Redesigning a minibinder against the biotin carboxyl carrier protein of acetyl-CoA carboxylase

The target is the bacterial biotin carboxyl carrier protein of acetyl-CoA carboxylase, which carries biotin during the first committed step of fatty acid synthesis. The binder is a 74-residue minibinder.

Target sequence: MDLKLIKNILDMIAESDVNEVSLEEGDFKIKVKKQGEVQQVAYTQPAAAPQAPAQPSVPAQPQQGGQPQADQSGSDDQPEGDVLKSPIVGTFYEAPSPDSDPFVKVGDKISKGDTICIVEAMKIMNEIEAEFGGTVQKILVDDGTPVEFDQPLFIIKKD
Starting binder sequence: GPPPIISYDLEVTVTVREGEYQMSKTFTRNVEVKKGDLDPVLEALMELIEKAEKKKRKMRRILRKFYKAKAAAQ

The predicted pose of the binder on its target:
């Protein structure tokens, strides 16, 4: 990536009325978006209307938990941890090839940004990365199987 | 008064392809700077590009293995 090209693009967006510039070079696409001056927006705040029209004066009653009663029975065979879900519909792959080791195994310690699996859709390989550090507690799907949007894939115990 | 603050949203996407398959990754950052002071914006953008270049190597390795396995199954 050419530093002079990047600097020229930044100079152009700063000196012009455009708010966004996109550049594609080789395998890279760069987008720079200039948002307006933040302090000047604060000077135009509306006088009262956006402070919320008062809801009728229902007192701030404690929201009775309204939370569904926790169903404490019947579902405790799942290991403790956060569930990682598929962001798309596709085919789950635990490894890059049948001859390769899986990206992760149960018991592995992982760091934020580590590749944990691939979900492939229409020839687009979506790399699924750990969002936080932790330990793989369970893998909920088999290699080569279809998965749906938001389908649980892993249980990860955060560090 | 103080100079106005300008917010920049930076986005760098890297895409690798092997045959008909592809992988991509996007890195983002927001940077707020004084009007006319672009040095922090440039520094942040160069950091995103460096992250994208490192990720490109990993993604290319993964995609080549996947593509080779798919081609062998043909």
């Amino acid at each position: 990536m050419d530093l002079k090209l990047i600097k020229n693009i930044l100079d152009m967006i700063a000196e012009s009325d455009v708010n966004e510039v996109s550049l594609e070079e080789g395998d890279f696409k760069i987008k720079v978006k200039k948002q307006g001056e933040v302090q000047q927006v604060a000077y135009t705040q509306p006088a009262a209307a956006p402070q919320a029209p008062a809801q009728p004066s229902v007192p701030a009653q404690p929201q009775q938990g309204g939370q569904p009663q926790a169903d404490q029975s019947g579902s405790d065979d799942q290991p403790e941890g956060d569930v990682l879900k598929s962001p798309i519909v596709g085919t789950f792959y635990e490894a890059p090839s049948p001859d390769s080791d899986p990206f992760v195994k149960v018991g592995d310690k992982i760091s934020k940004g580590d590749t944990i699996c691939i979900v492939e859709a229409m020839k687009i390989m979506n790399e699924i990365e750990a969002e936080f550090g932790g330990t793989v507690q369970k893998i909920l799907v088999d290699d080569g199987t279809p998965v749906e949007f938001d389908q649980p894939l892993f249980i990860i115990k955060k560090d | 008064g103080p100079p106005p603050i300008i917010s920049y949203d930076l986005e760098v996407t890297v895409t690798v392809r092997e045959g008909e398959y592809q992988m991509s990754k996007t890195f983002t950052r927001n940077v707020e700077v004084k009007k006319g002071d672009l040095d922090p914006v440039l520094e942040a953008l160069m950091e995103l590009i460096e992250k994208a270049e490192k990720k490109k190597r990993k993604m290319r390795r993964i995609l080549r293995k996947f593509y080779k396995a798919k081609a062998a199954a043909q």

The structures and the effects of every swap below are computed from models, not measured in the laboratory.

The binder meets the target in three places. Its first strand, roughly Ile5 to Thr15, lies along the target strand from Asp27 to Val38, and the two backbones hydrogen-bond at alternate binder residues. Its second strand, around Tyr21 to Lys25, runs beside the target's Lys123 to Glu129. Its long helix covers a greasy patch on the target's N-terminal helix (Leu3, Ile6, Leu10), passes Asp27 and Phe28, and ends near Tyr93, Pro96 and Met125. Each variant below is compared with the working design, meaning the best one so far.

1. The first variant is Leu10Met. Leu10 sits on the binder's first strand, where its side chain rests against the target's Val32. Predicted binding is essentially unchanged, so the working design stays as it is. Met10 still covers Val32, although Glu11 loses its salt bridge to the target's Lys31. The likely reason for the tie is that one nonpolar side chain replaces another of similar size.

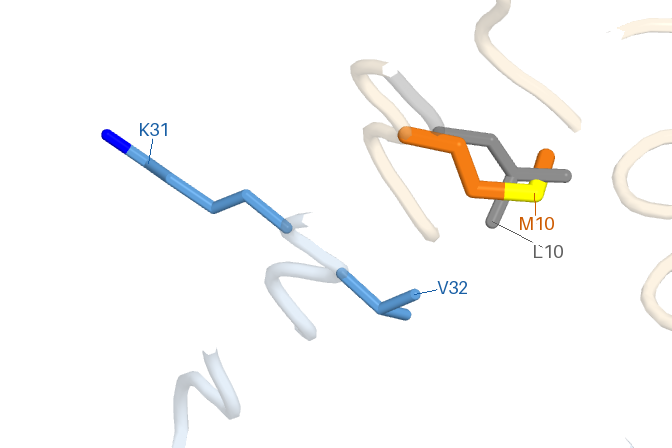
Leu10Met, with the old side chain in gray, the new one in orange and the target's Lys31 and Val32 in blue. These views use one predicted model apiece and draw its polar contacts as dashes; the discussion ignores those that don't recur across predictions.

2. This variant joins two swaps, Lys35His/Phe66Asp. Lys35, in a loop, forms a salt bridge with the target's Glu37. Phe66, late in the helix, lies against the target's Tyr93 and Met125, and its backbone hydrogen-bonds to that of Pro96. The modelled interface deteriorates severely, and the variant is dropped. The model gives no reliable placement, so there are no new contacts to read. A negative charge in place of a nonpolar ring may be to blame, but the two swaps are not separated.

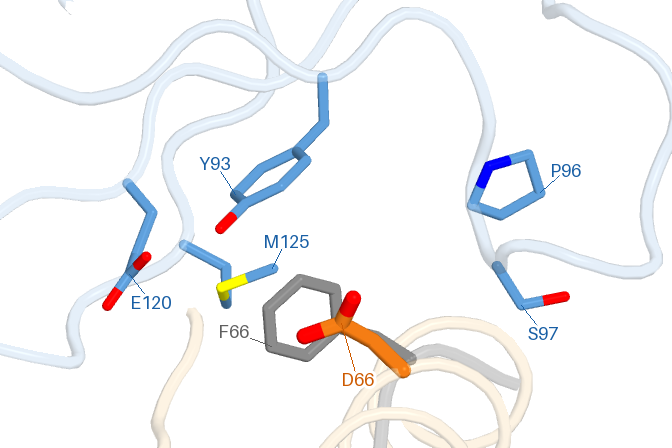
Phe66Asp, with the target's Tyr93, Pro96, Ser97, Glu120 and Met125.

3. Phe66Met returns to the same helix position, where Phe66 touches the target's Tyr93 and Met125 and pairs through its backbone with Pro96. Predicted binding is stronger, and Met66 enters the working design. Its side chain now reaches Tyr93, Pro96, Ile118 and Met125, though the backbone hydrogen bond is no longer seen. A flexible nonpolar chain probably suits this mixed, mostly nonpolar surface.

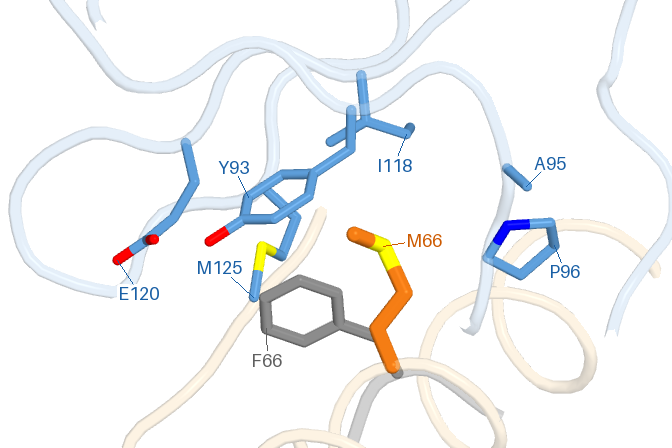
Phe66Met, with the target's Tyr93, Ala95, Pro96, Ile118, Glu120 and Met125.

4. Arg60Glu reverses a charge on the helix. In the working design Arg60 has no steady contact with the target, although Asp27 is nearby. The swap makes no real difference to predicted binding, and Arg60 is kept. Glu60 sits near Asp27, and both are negative, which would normally be unfavorable. Tyr21 gains a hydrogen bond to the target's Lys123 while Asp9 loses its packing on Gln35; these contacts do not clearly explain the tie.

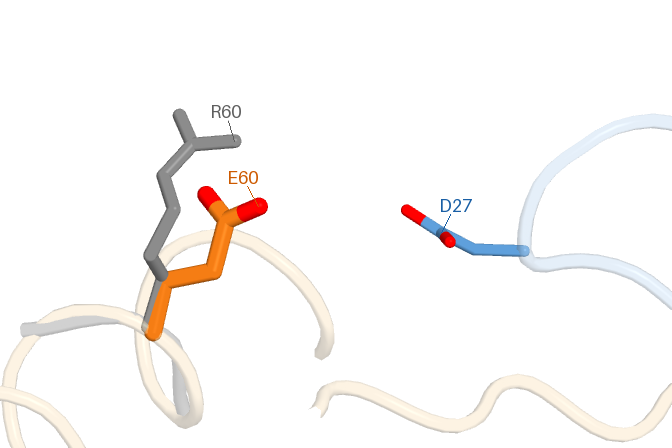
Arg60Glu, with the target's Asp27.

5. Leu38Ile falls near the start of the helix, where Leu38 nestles against Leu10 and Ala14 of the target's N-terminal helix. The modelled interaction holds level, and Leu38 stays. Ile38 keeps Leu10 but loses Ala14, while the binder's Leu45 picks up a contact with Leu10. Since both side chains are nonpolar and equal in size, a small effect is unsurprising.

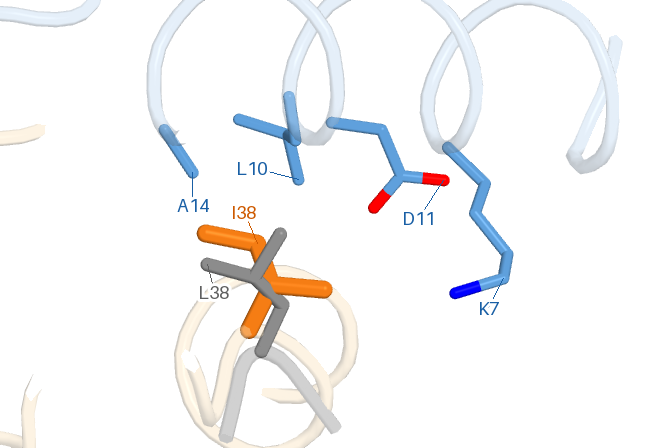
Leu38Ile, with the target's Lys7, Leu10, Asp11 and Ala14.

6. Ile5Met/Ser7Ile changes two residues at the start of the first strand. Ile5 touches the target's Val38 and bonds to it backbone to backbone; Ser7 makes backbone hydrogen bonds to Gln35 and Gly36. Predicted binding comes out about even, and neither swap is adopted. Met5 keeps only its backbone bond, whereas Ile7 keeps the one to Gln35 and adds side-chain contact with Gln35 and Val38. The surviving backbone pairing may be why so little changes.

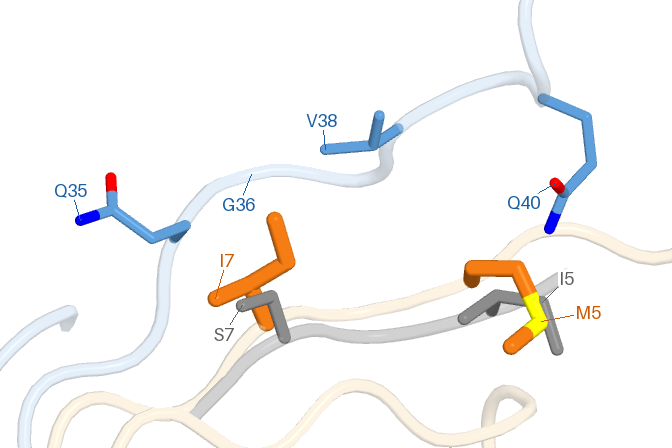
Ser7Ile and Ile5Met, with the target's Gln35, Gly36, Val38 and Gln40.

7. Val14Ile/Tyr21His touches both strands. Val14 leans on the target's Phe28, and Tyr21 covers Lys123 and Met125. The result is a predicted loss, so both original residues remain. Ile14 reaches Asp27 as well as Phe28, and His21 still meets Lys123 and Met125. Farther off, Pro4 loses Glu37 and Ile5 loses Val38. The local contacts do not account for the loss, and the variant cannot say which swap matters more.

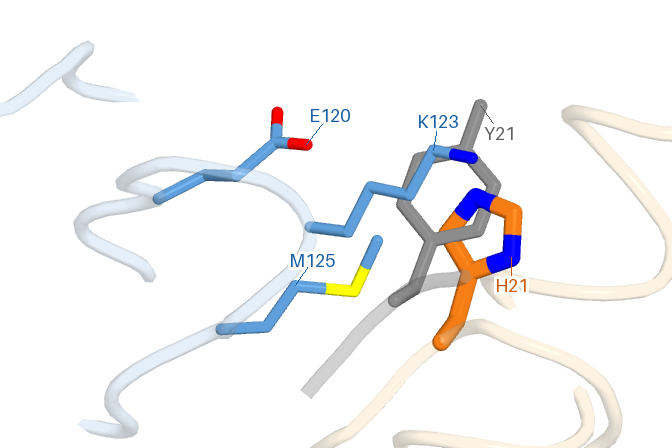
Tyr21His, with the target's Glu120, Lys123 and Met125.

8. Leu42Asn puts a polar side chain on the helix face where Leu42 covers the target's Leu3, Ile6 and Leu10. The modelled interface neither improves nor suffers noticeably, and Leu42 remains. Asn42 keeps only the contact with Leu10. Giving up nonpolar contact usually costs something, so the contacts leave this tie unexplained.

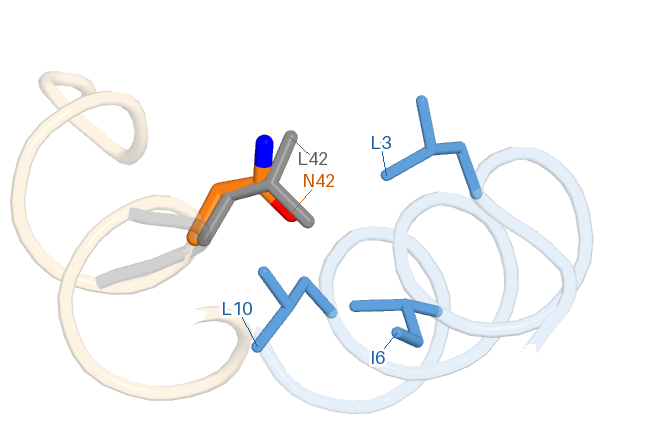
Leu42Asn, with the target's Leu3, Ile6 and Leu10.

9. Tyr21Trp enlarges the aromatic residue on the second strand, where Tyr21 lies over the target's Lys123 and Met125. The modelled interaction gets weaker, and Tyr21 is retained. Trp21 touches both residues and Glu120 too, but the binder's Leu63 loses its contact with Met125. The larger ring may be crowding its neighbor.

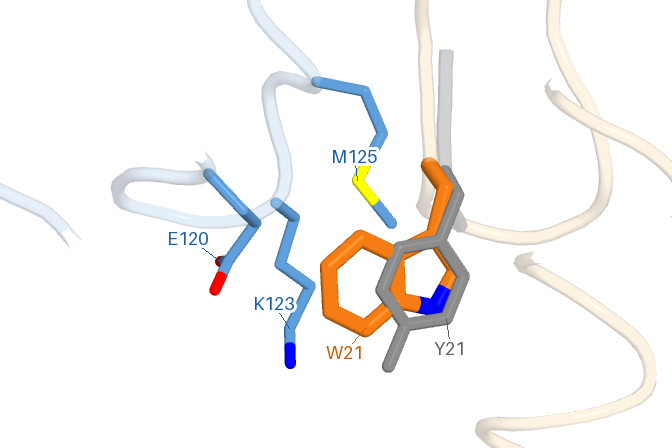
Tyr21Trp, with the target's Glu120, Lys123 and Met125.

10. Lys56Glu/Arg60Lys rearranges charge along the helix. Lys56 forms a salt bridge with the target's Asp27 and rests on Phe28, while Arg60 has no steady partner. Predicted binding is stronger, and both swaps join the working design. Glu56 still touches Asp27 and Phe28, despite sharing Asp27's negative charge, and Lys60 now makes the salt bridge to Asp27. That new bridge may offset the one lost at 56, but the pair is not split.

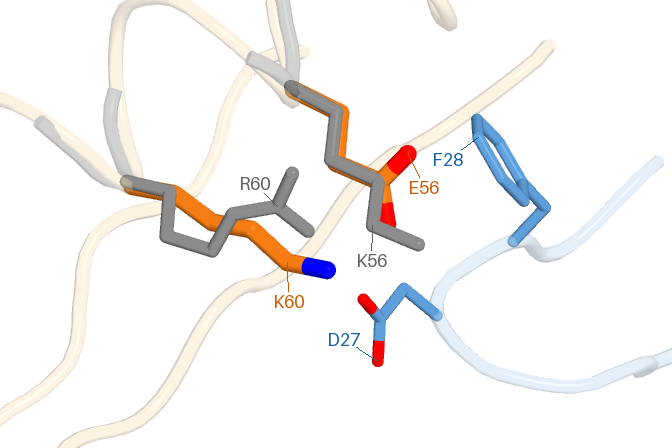
Lys56Glu and Arg60Lys, with the target's Asp27 and Phe28.

11. Asp9Gln lies in the middle of the first strand. Asp9 pairs through its backbone with the target's Lys33 and hydrogen-bonds to Gln35. The predicted effect is negligible, and Asp9 stays. Gln9 keeps the backbone bond and rests against Lys33, but the hydrogen bond to Gln35 is gone. Retained strand pairing probably limits the effect.

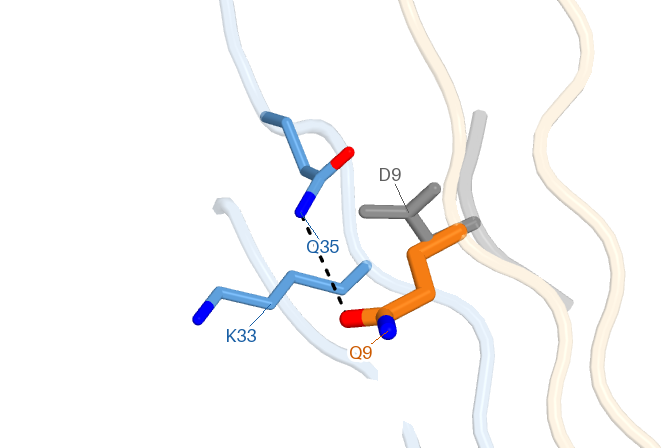
Asp9Gln, with the target's Lys33 and Gln35.

12. Glu56Pro revisits the helix position beside the target's Asp27 and Phe28, both of which Glu56 touches. A large predicted loss follows, and Glu56 is kept. Pro56 still meets Phe28 but not Asp27, and the binder's Leu42 lets go of Ile6. Proline fits poorly inside a helix, so damage to the helix itself is the likeliest cause.

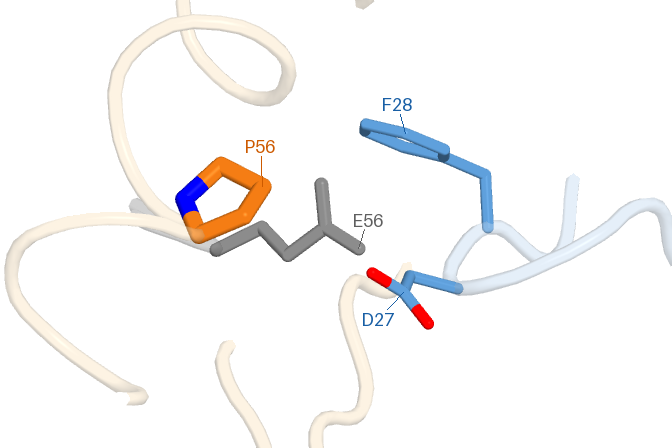
Glu56Pro, with the target's Asp27 and Phe28.

13. Glu11Tyr/Met66His pairs a strand swap with a helix swap. Glu11 holds the target's Lys31 by a backbone hydrogen bond and a salt bridge; Met66 covers Tyr93, Pro96, Ile118 and Met125. Predicted binding barely moves, and neither swap is taken up. Tyr11 keeps the backbone bond and lies on Lys31 and Lys33. His66 hydrogen-bonds to Glu120 and to the backbone of Pro96, but Lys70 loses its salt bridge to Glu120. Gains and losses may cancel.

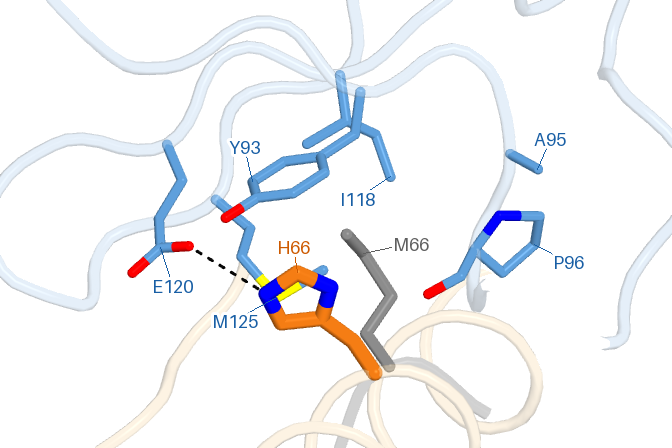
Met66His, with the target's Tyr93, Ala95, Pro96, Ile118, Glu120 and Met125.

14. Tyr21Pro/Leu63Gly alters two residues that share the target's Met125; Tyr21 also covers Lys123. The modelled interface deteriorates badly, and the working design is unchanged. Pro21 retains Met125 alone, and Gly63 touches nothing steadily. The salt bridges from Glu20 to Lys123 and from Glu11 to Lys31 vanish as well. Loss of side-chain bulk probably contributes, though the swaps cannot be ranked.

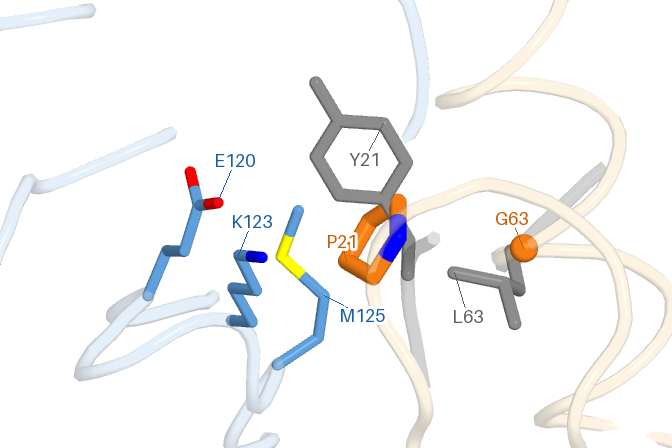
Tyr21Pro and Leu63Gly, with the target's Glu120, Lys123 and Met125.

15. Thr15Ala/Lys70Pro affects the end of the first strand and the end of the helix. Thr15 pairs through its backbone with the target's Asp27. Lys70 hydrogen-bonds to Tyr93, forms a salt bridge with Glu120 and touches Met125. Predicted binding is far weaker, and both swaps are discarded. Ala15 keeps its backbone bond, while Pro70 has no steady contact. The lost lysine contacts point toward position 70, without proving it.

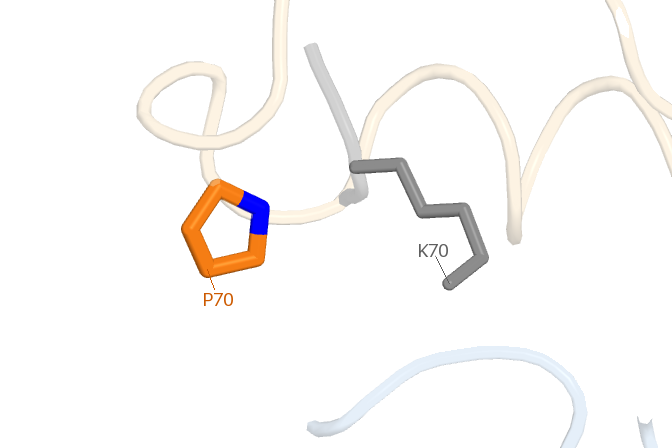
Lys70Pro, with the old binder laid onto the new pose and no target residue close enough to be drawn.

16. Leu42Phe/Glu56Asp returns to two helix positions. Leu42 covers the target's Leu3, Ile6 and Leu10, and Glu56 sits against Asp27 and Phe28. The modelled interface improves, and both swaps are carried forward. Phe42 meets Ile6, Lys7 and Leu10, giving up Leu3, while Asp56 keeps the same neighbors, including the negative Asp27. The larger nonpolar ring may help, but its share of the gain is not isolated.

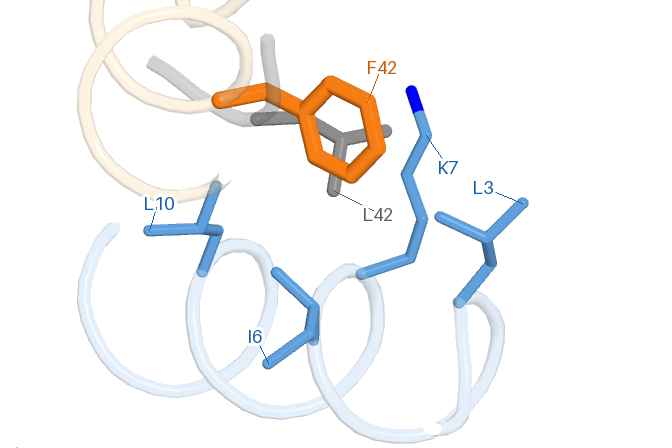
Leu42Phe, with the target's Leu3, Ile6, Lys7 and Leu10.

17. Asp9Pro tests the middle of the first strand again, where Asp9 bonds through its backbone to the target's Lys33 and also hydrogen-bonds to and touches Gln35. Predicted binding is practically the same, and Asp9 remains. Pro9 is modelled with the Lys33 backbone bond intact and rests on Lys33 and Gln35. Several distant contacts drop out, including Leu38 with Leu10. The preserved pairing may explain the tolerance.

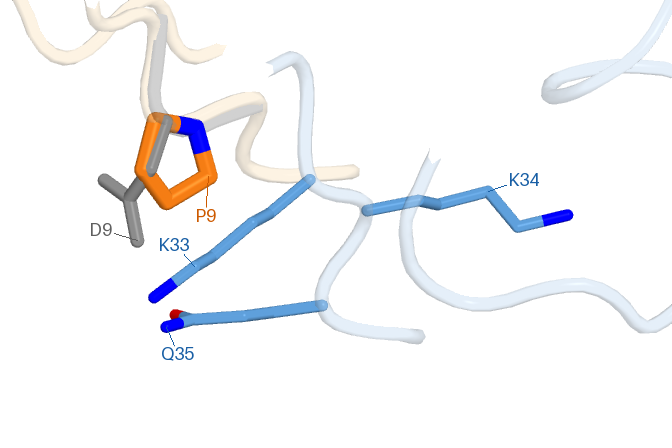
Asp9Pro, with the target's Lys33, Lys34 and Gln35.

18. Glu11Phe replaces the residue that holds the target's Lys31 through both a backbone hydrogen bond and a salt bridge. The modelled interaction is neither stronger nor weaker to any real degree, and Glu11 stays. Phe11 keeps the backbone bond and lies across Lys31 and Lys33. Contact with the long lysine side chains may compensate for the lost charge pairing.

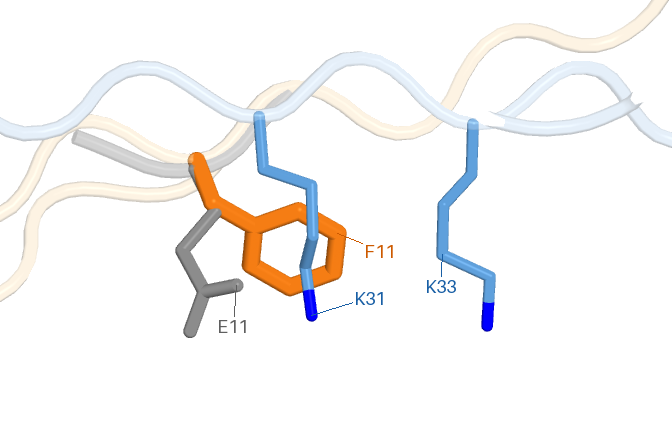
Glu11Phe, with the target's Lys31 and Lys33.

19. Leu10Glu/Val12Tyr changes two inward-facing residues of the first strand: Leu10 rests on the target's Val32, and Val12 on Ile30. Predicted binding collapses, and the working design stands. The binder can no longer be placed reliably, so no new contacts can be described. A charged residue facing nonpolar Val32 is a plausible cause, but Val12Tyr came with it.

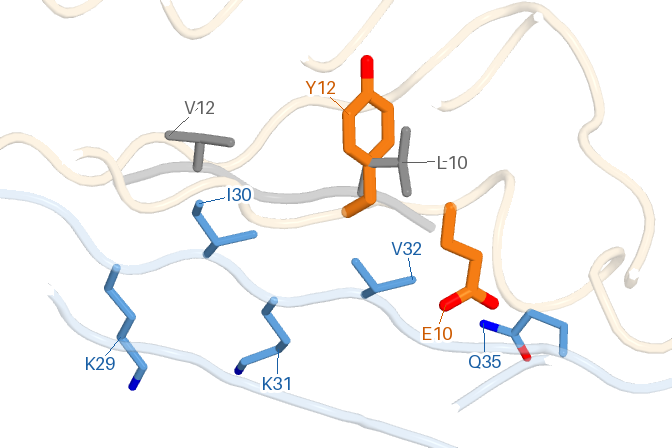
Val12Tyr and Leu10Glu, with the variant laid onto the earlier design's pose and the target's Lys29, Ile30, Lys31, Val32 and Gln35.

The best design overall is the one reached with Leu42Phe/Glu56Asp. It differs from the start by Leu42Phe, Lys56Asp, Arg60Lys and Phe66Met, and its predicted binding is much stronger than the starting design's.

Final binder sequence: GPPPIISYDLEVTVTVREGEYQMSKTFTRNVEVKKGDLDPVFEALMELIEKAEKKDRKMKRILRKMYKAKAAAQ

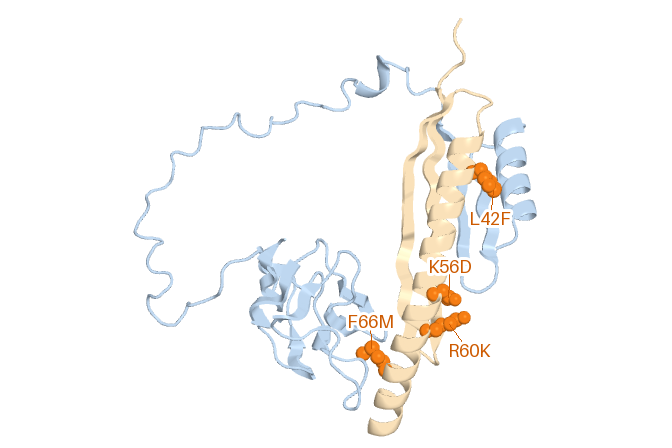
The whole final complex, with the target in pale blue, the binder in pale orange and the side chains that differ from the start as orange spheres.

What this target wants from a binder, as far as the predictions go, begins with a strand paired along Asp27 to Val38. Positions 10 and 12 face Val32 and Ile30 and favor nonpolar side chains; Leu or Met serves at 10, while the Glu10/Tyr12 pair fares very badly. Positions 9 and 11 are more forgiving, provided the backbone pairing survives.

On the second strand, the predictions favor Tyr at 21, over Lys123 and Met125. Trp is weaker there, and His and Pro appear only in losing pairs.

On the helix, positions 38 and 42 face the target's nonpolar N-terminal helix. Phe42 belongs to the best design, yet Asn42 ties with Leu42, so the demand there is not strict. Near Asp27, Lys60 offers a salt bridge, and an acidic residue at 56 is accepted alongside it, although neither effect is isolated. Position 66 favors flexible, nonpolar Met over Phe; Asp there is suspect. Lys70 is worth keeping for Tyr93 and Glu120.

Above all, the predictions advise against proline within the helix, clearly at 56 and probably at 70, and against placing charge where the target offers a nonpolar surface.